# Fitting a nanobody to an exposed strand

How does a binder cover a surface where greasy side chains lie among charged ones? Burying the first is favorable, while stripping water from the second is costly unless they find new partners. This is the problem posed by an exposed strand of the host cell attachment-required protein from Alteromonadales. Every structure and binding effect described here is computed, and none is measured.

Target sequence: MSSWILVADSARARLFNAETTESALSEIESMIHPEAQQHEQKLTSDLPGSQAGGATGSHHSVGGKTAPKKYEAVKFARELCKYLEAAHNAQKFSQLIVVAAPTFLGSLRKEMSSNVAKVITLEIDKDIVEQDVNSIRGHLPTILPHLAS

Starting nanobody: DVQLVESGGGLVQPGGSLRLSCAASGFTFSSYLMGWFRQAPGKEREFIGAINGSDNQTYYAISERGRFTISRDNSKNTLYLQMNSLRPEDTAVYYCAAGRDTVFYPELTRNYLYWGQGTLVTVSS

Here is the predicted structure of the unmutated complex.
Amino acid sequence: MSSWILVADSARARLFNAETTESALSEIESMIHPEAQQHEQKLTSDLPGSQAGGATGSHHSVGGKTAPKKYEAVKFARELCKYLEAAHNAQKFSQLIVVAAPTFLGSLRKEMSSNVAKVITLEIDKDIVEQDVNSIRGHLPTILPHLAS
Amino acid sequence: DVQLVESGGGLVQPGGSLRLSCAASGFTFSSYLMGWFRQAPGKEREFIGAINGSDNQTYYAISERGRFTISRDNSKNTLYLQMNSLRPEDTAVYYCAAGRDTVFYPELTRNYLYWGQGTLVTVSS
């Protein structure tokens, strides 16, 4: 009996296996949303003060808004949920734990199929995708919840 | 004298399958991150997936997971890409690449030191 643990934010998801309710996590693979580079444009921190000496003609309105982050997050959540449903139909896991950044967890809930939702034993709204595997395991109960057959 | 040589490209019908190979030489294959990228005409190079040397952990662009499978055979110094359910939008030049053994950002091209010349995959009826 094995549990899968999905740890995600809107840019990437990491997938882990726990062979028993007490075991350490084994990382299986990662899913990446390549359009997350649009988030990096927002993270480009060109504060006005850091460029005081280099002003040049910028009288044009720069083209509109970047694609909405919510649109990309919903799209990624939908693809993740399709992947999870396919894996569940192939009997790759019997139980699922979902750990996701708070707003992305909402997107996952909206996109999750009923068949996969029935086997979710725990949801945690934490943004921990960048933590190492031992730290991630520490956010989970010592004895992982499981469904009785 | 590092070489990466892709093979297995060609013309395939929509819905078909193709297996690409990347033969590596001139470095310790088993200690390198290996990745697959593709570039369609007029588009930027895009990440398909990667596999670590140290622990064989795999990484996939989510849009390709379920259709594409990455594997490696360290005894043959060969990286593979199995592509199923191909569509016309998969038409591109496919590149293998070798780079730093990285845990978190295998999708960034700057993490790859060596690139193959590519193999063309054409999906059309």

Numbering runs sequentially along each chain, without an antibody scheme. The nanobody's CDR2 and adjoining framework form backbone hydrogen bonds with target S30 and I32, while CDR3 meets target R12, I32 and E130. All replacements are in the nanobody, and each mutant is compared with the parent sequence, the best design so far.

## CDR2 and CDR3 across the site

Nanobody T58 pairs with the backbone of target S30, and Y105 rests against target R12. What follows from T58N with Y105N?

Result: The mutant greatly underperforms in silico and is set aside. It has no reliable modelled placement, so the contacts cannot show which replacement matters.

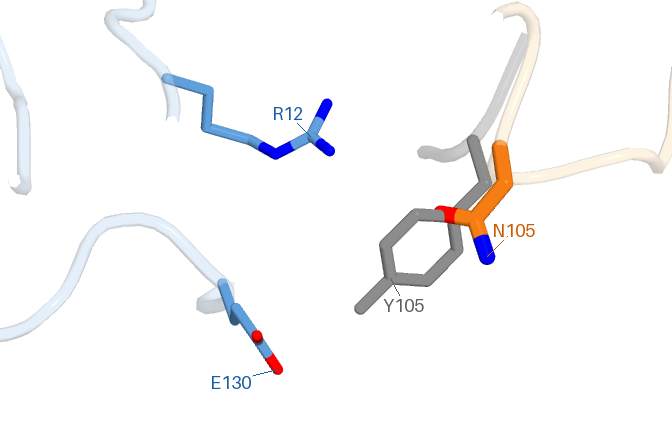
Y105N overlaid on the parent pose near target R12 and E130, with the old side chain gray, the new orange and target residues blue. Dashes in these pictures mark polar contacts in a single prediction; some don't hold up in repeat predictions, and the text doesn't count them.

In CDR2, Q57 touches target E27 and E29. What does Q57P do?

Result: It is predicted to strengthen binding, and this mutant becomes the parent sequence. P57 retains the contact with target E27, and nanobody F104 gains one with target R14. Proline restricts the backbone and may steady it beside the target strand.

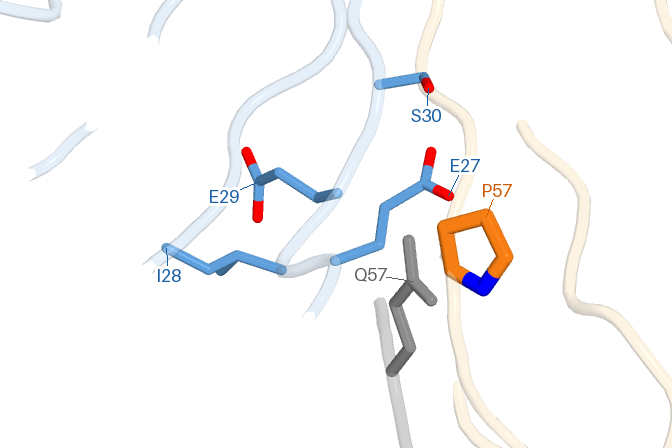
Q57P beside target E27 through S30.

T58 bonds to target S30, Y105 meets target R12 and hydrogen-bonds to E130, P106 touches target I32, and R110 has no lasting partner. How do T58Q, Y105M, P106I and R110S fare together?

Result: The modelled interaction gets much weaker, with no dependable pose, and the parent sequence stays. Methionine lacks tyrosine's hydroxyl, though that is only one possible cause.

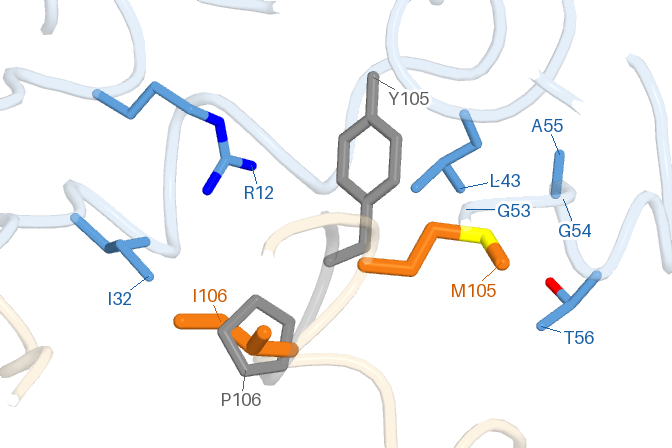
Y105M and P106I overlaid on the parent pose near target R12 and I32.

P57 touches target E27, Y59 lies against target S30 and I32, P106 shares I32, and T102 makes no regular contact. What about P57E, Y59R, T102S and P106A?

Result: Predicted binding falls sharply, and the mutant is dropped. Its placement is uncertain, but an acid beside target E27 and a charge over I32 are both plausible liabilities.

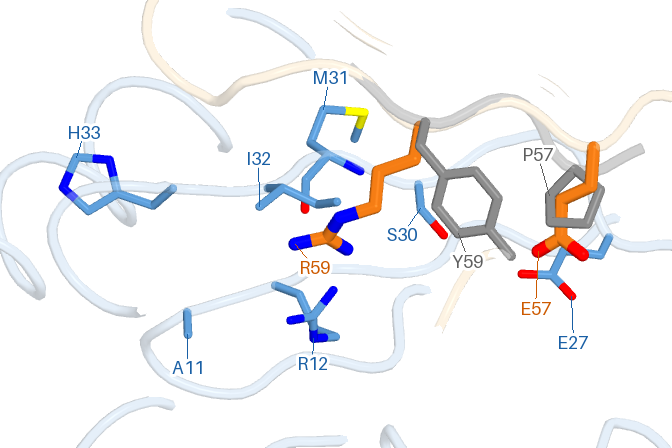
Y59R and P57E overlaid on the parent pose near target E27, S30 and I32.

Return to P57, against target E27, and T58, bonded to target S30. What happens with P57L and T58N?

Result: The pair outperforms the parent sequence in silico and is carried forward. L57 reaches both target E27 and E29, perhaps covering their carbon stems, while N58 keeps the backbone bond. Asparagine is therefore tolerable at 58 in this setting.

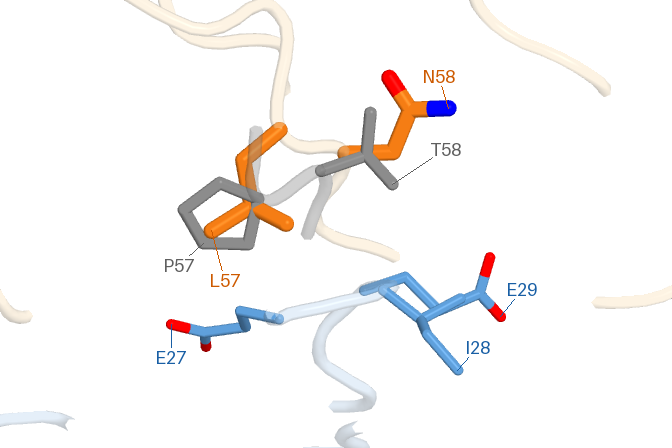
P57L and T58N beside target E27, I28 and E29.

N58 bonds to target S30, F104 and Y105 both meet target R12 and E130, and E107 touches target I32 and forms a salt bridge with R12. What comes of N58Y, F104Y, Y105R and E107R?

Result: This set is predicted to weaken binding greatly and is not kept. No convincing pose emerges. Repulsion is a reasonable guess, since target R12 loses an acidic partner and would face new arginines.

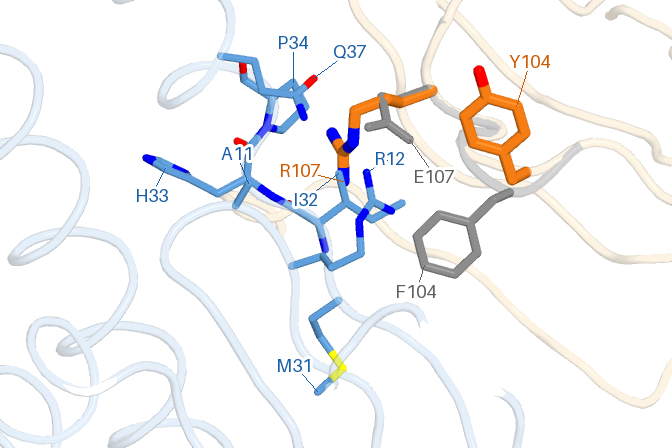
F104Y and E107R overlaid on the parent pose near target R12 and I32.

## Side chains along the target strand

L57 covers target E27 and E29, while F104 leans on target R12 and E130. How does L57P with F104L compare?

Result: The modelled interaction gets weaker, so the parent sequence holds. P57 still touches both strand glutamates, but L104 keeps only target E130. The lost ring contact with arginine could matter, although this pair does not isolate it.

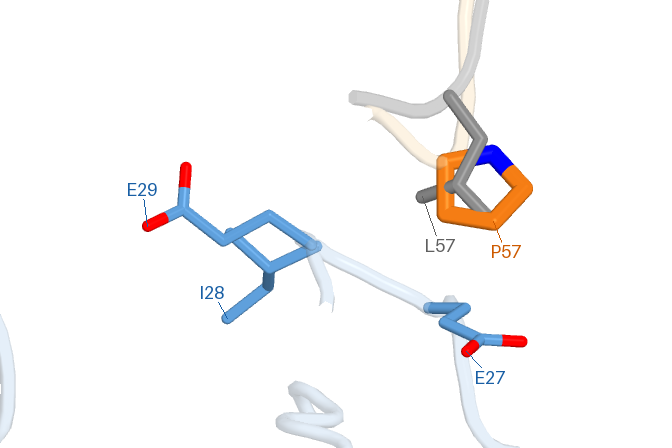
L57P beside target E27, I28 and E29.

Suppose L57, on those same target glutamates, becomes aromatic. What does L57F do?

Result: It underperforms in silico, and leucine stays. F57 spreads across target E27 through S30, and nanobody E44 gains a hydrogen bond to target Q38. These contacts do not explain the decline, and they show that touching more need not help.

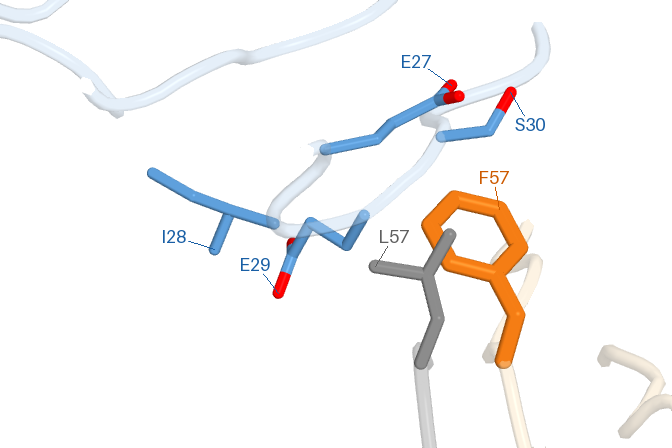
L57F beside target E27 through S30.

In CDR3, P106 sits against target I32. What is the effect of P106Y?

Result: Much weaker binding is predicted, and proline is retained. Y106 still touches target I32, but the nanobody moves and Y105 loses both target R12 and E130. The larger ring may not fit, or the loop may depend on proline's rigidity.

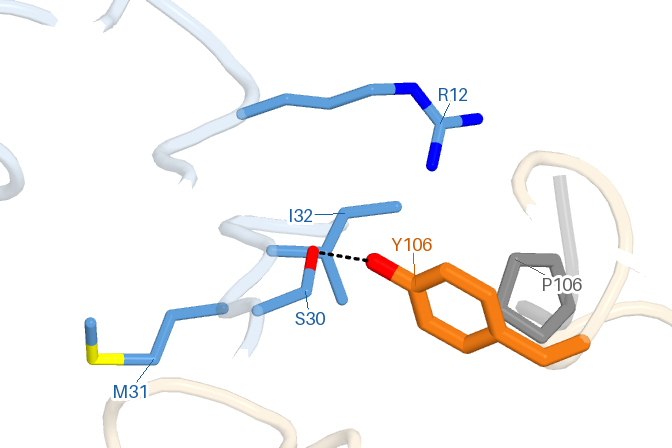
P106Y near target R12, S30, M31 and I32.

Consider L57 again, lying over target E27 and E29. What does L57P do alone?

Result: The mutant underperforms by a wide margin in silico and is discarded. P57 touches both glutamates, yet the pose changes. An earlier parent sequence differs from this mutant only in having T58, which suggests that proline suits threonine as a neighbor better than asparagine. The decline also cautions against blaming F104L in the earlier pair.

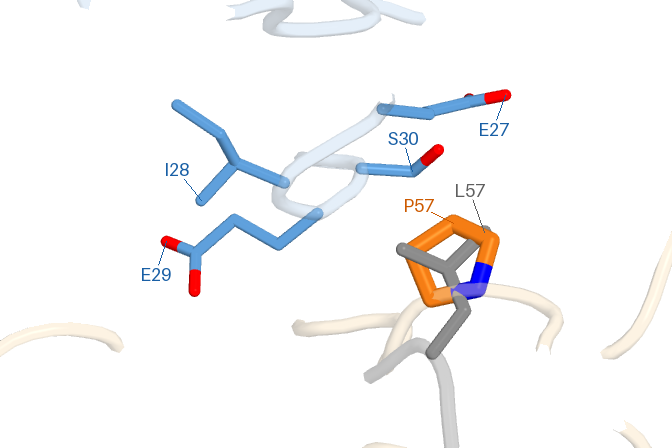
L57P beside target E27 through S30.

L57 contacts target E27 and E29, N58 bonds to target S30, and neither N56 nor R110 has a consistent partner. What about N56L, L57P, N58T and R110T?

Result: The modelled interaction gets stronger, giving a new parent sequence. T58 makes backbone bonds with target I28 and S30 and a hydrogen bond to E29. P57 touches target E27, L56 grazes E27 and I28, and nanobody Y60 gains contact with E29. T110 has no stable contact. Because P57 with T58 appears in an earlier parent sequence, the advance over that design lies with N56L, R110T or both.

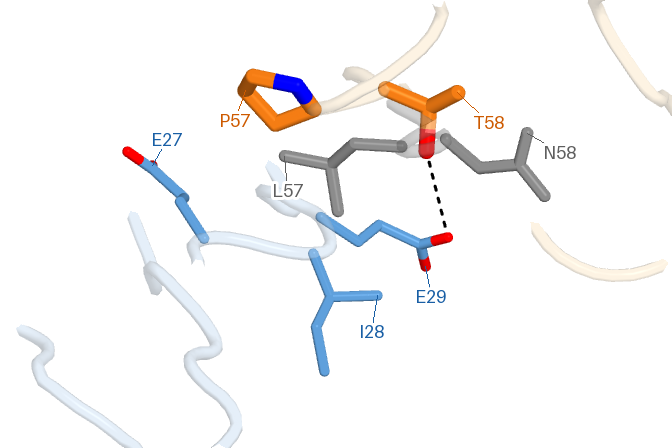
L57P and N58T beside target E27, I28 and E29.

## The backbone pairing and the arginine patch

P57 touches target E27, T58 bonds with target I28 through S30, E107 meets target R12 and I32, and T109 has no lasting contact. How do P57I, T58V, E107D and T109V fare?

Result: They are predicted to weaken binding severely and are not adopted. The pose is unresolved, but valine lacks threonine's hydroxyl, and the shorter aspartate may struggle to reach target R12.

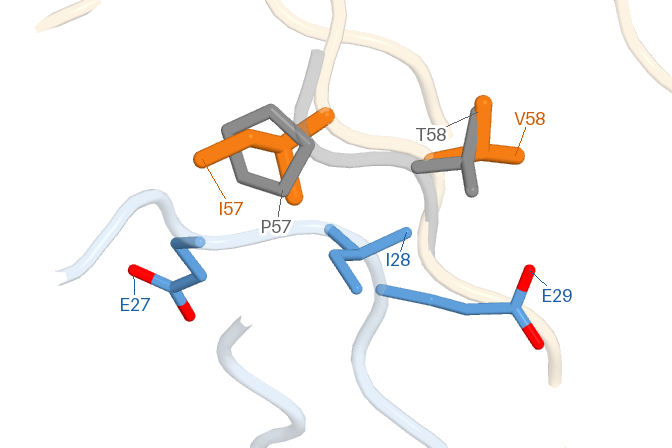
T58V and P57I overlaid on the parent pose near target E27, I28 and E29.

F104 contacts target R12, R14 and E130, and Y105 shares R12 and E130, while L108 and T109 lack regular partners. What follows from F104Y, Y105G, L108V and T109G?

Result: The parent sequence far outperforms this mutant in silico and remains. The mutant cannot be placed reliably. Losing the Y105 ring and loosening CDR3 with glycines could both contribute.

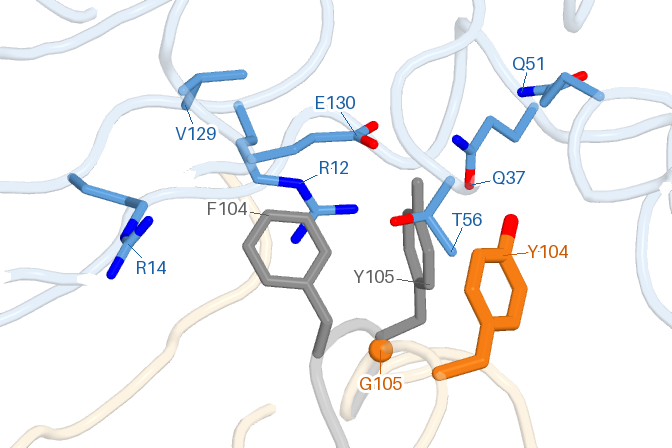
F104Y and Y105G overlaid on the parent pose near target R12, R14 and E130.

P57 and T58 line target E27 through S30, F104 meets the target arginines and E130, and L108 has no fixed partner. What happens with P57A, T58S, F104H and L108N?

Result: The modelled interaction gets far weaker, without a trustworthy pose, and nothing is carried forward. Alanine and serine may loosen CDR2, while histidine offers less hydrophobic surface, but their effects cannot be separated.

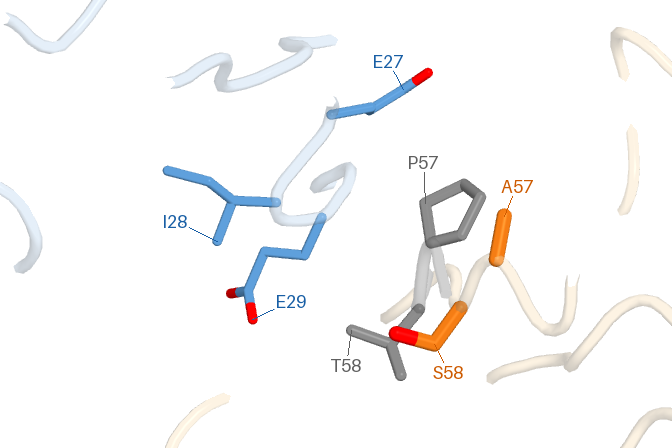
T58S and P57A beside target E27, I28 and E29.

T58 pairs with the backbone of target I28 and S30 and hydrogen-bonds to E29. What does T58R do?

Result: It is predicted to weaken binding substantially, so threonine stays. R58 keeps only the bond to target S30. As the nanobody shifts, F104 loses target R14 and Y105 loses its packing on R12. A compact side chain seems to suit this position better than a long one, even with an opposite charge nearby.

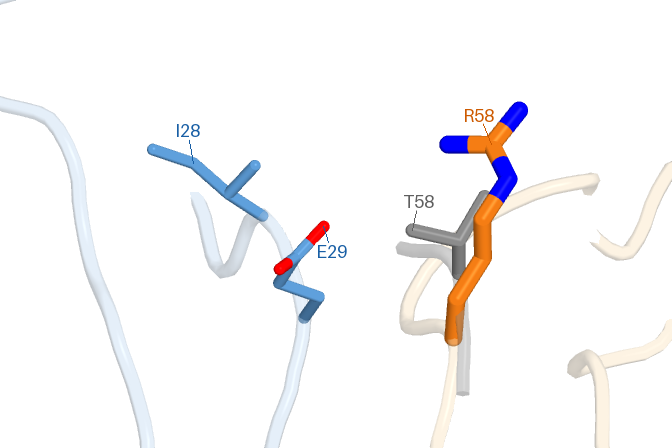
T58R beside target I28 and E29.

L56 brushes target E27 and I28, P57 touches E27, Y59 covers target S30 and I32, and Y105 engages target R12 and E130. What about L56D, P57Q, Y59F and Y105F?

Result: The combination underperforms heavily in silico, has no credible pose and is dropped. F105 cannot offer a hydroxyl to target E130, and D56 may repel target E27, though neither cause is isolated.

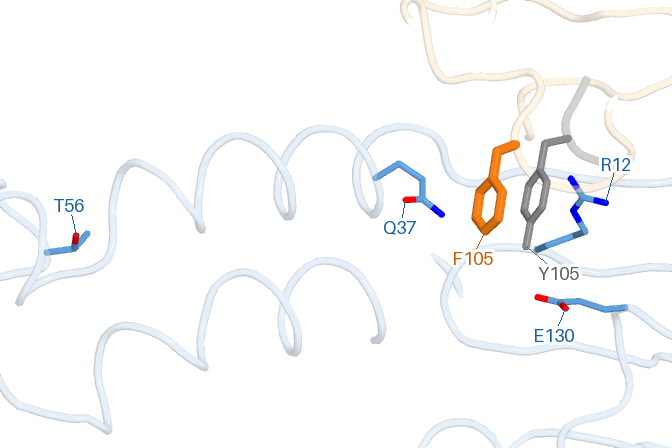
Y105F near target R12 and E130.

Y59 rests on target S30 and I32, and F104 on target R12, R14 and E130. How does Y59L with F104K compare?

Result: Predicted binding is far weaker, and the parent sequence stands. L59 adds target M31, and nanobody P57 and I62 add target E29 and L80, respectively. However, K104 only skims target E130, T58 loses its bonds to I28 and E29, and Y105 slips off R12. Lysine may be unwelcome beside the arginines, and leucine may disturb the strand pairing.

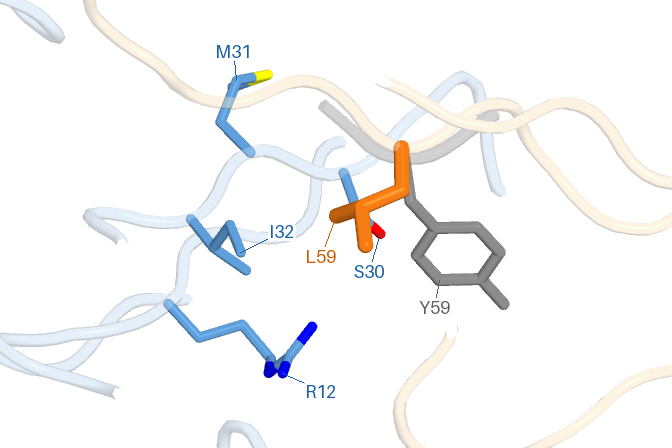
Y59L near target R12, S30, M31 and I32.

## The whole interface

The best design carries N56L, Q57P and R110T. It far outperforms the starting nanobody in silico, with moderate confidence in its predicted interface.

Its sequence: DVQLVESGGGLVQPGGSLRLSCAASGFTFSSYLMGWFRQAPGKEREFIGAINGSDLPTYYAISERGRFTISRDNSKNTLYLQMNSLRPEDTAVYYCAAGRDTVFYPELTTNYLYWGQGTLVTVSS

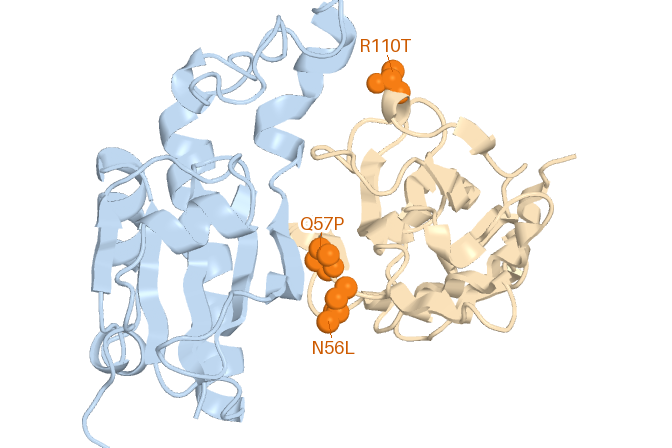
The final complex, with the target pale blue, the nanobody pale orange and the side chains that differ from the start as orange spheres.

What does this target want? The predictions favor a binder whose positions 58 and 60 pair with the backbone of target I28, S30 and I32. Threonine at 58 works with proline at 57, while asparagine is accepted beside leucine. Nanobody F47, Y59, I62 and P106 supply hydrophobic surface around target I32. Framework R65 and E44, never varied here, form salt bridges with target E29 and K42.

Around target R12, R14 and E130, the predictions favor phenylalanine at 104, a hydrogen-bonding tyrosine at 105 and glutamate at 107, although that evidence comes from combined replacements. Single replacements argue against phenylalanine at 57, proline directly before N58, arginine at 58 and tyrosine at 106. More tentatively, the predictions also favor keeping positive charges away from the target's arginines.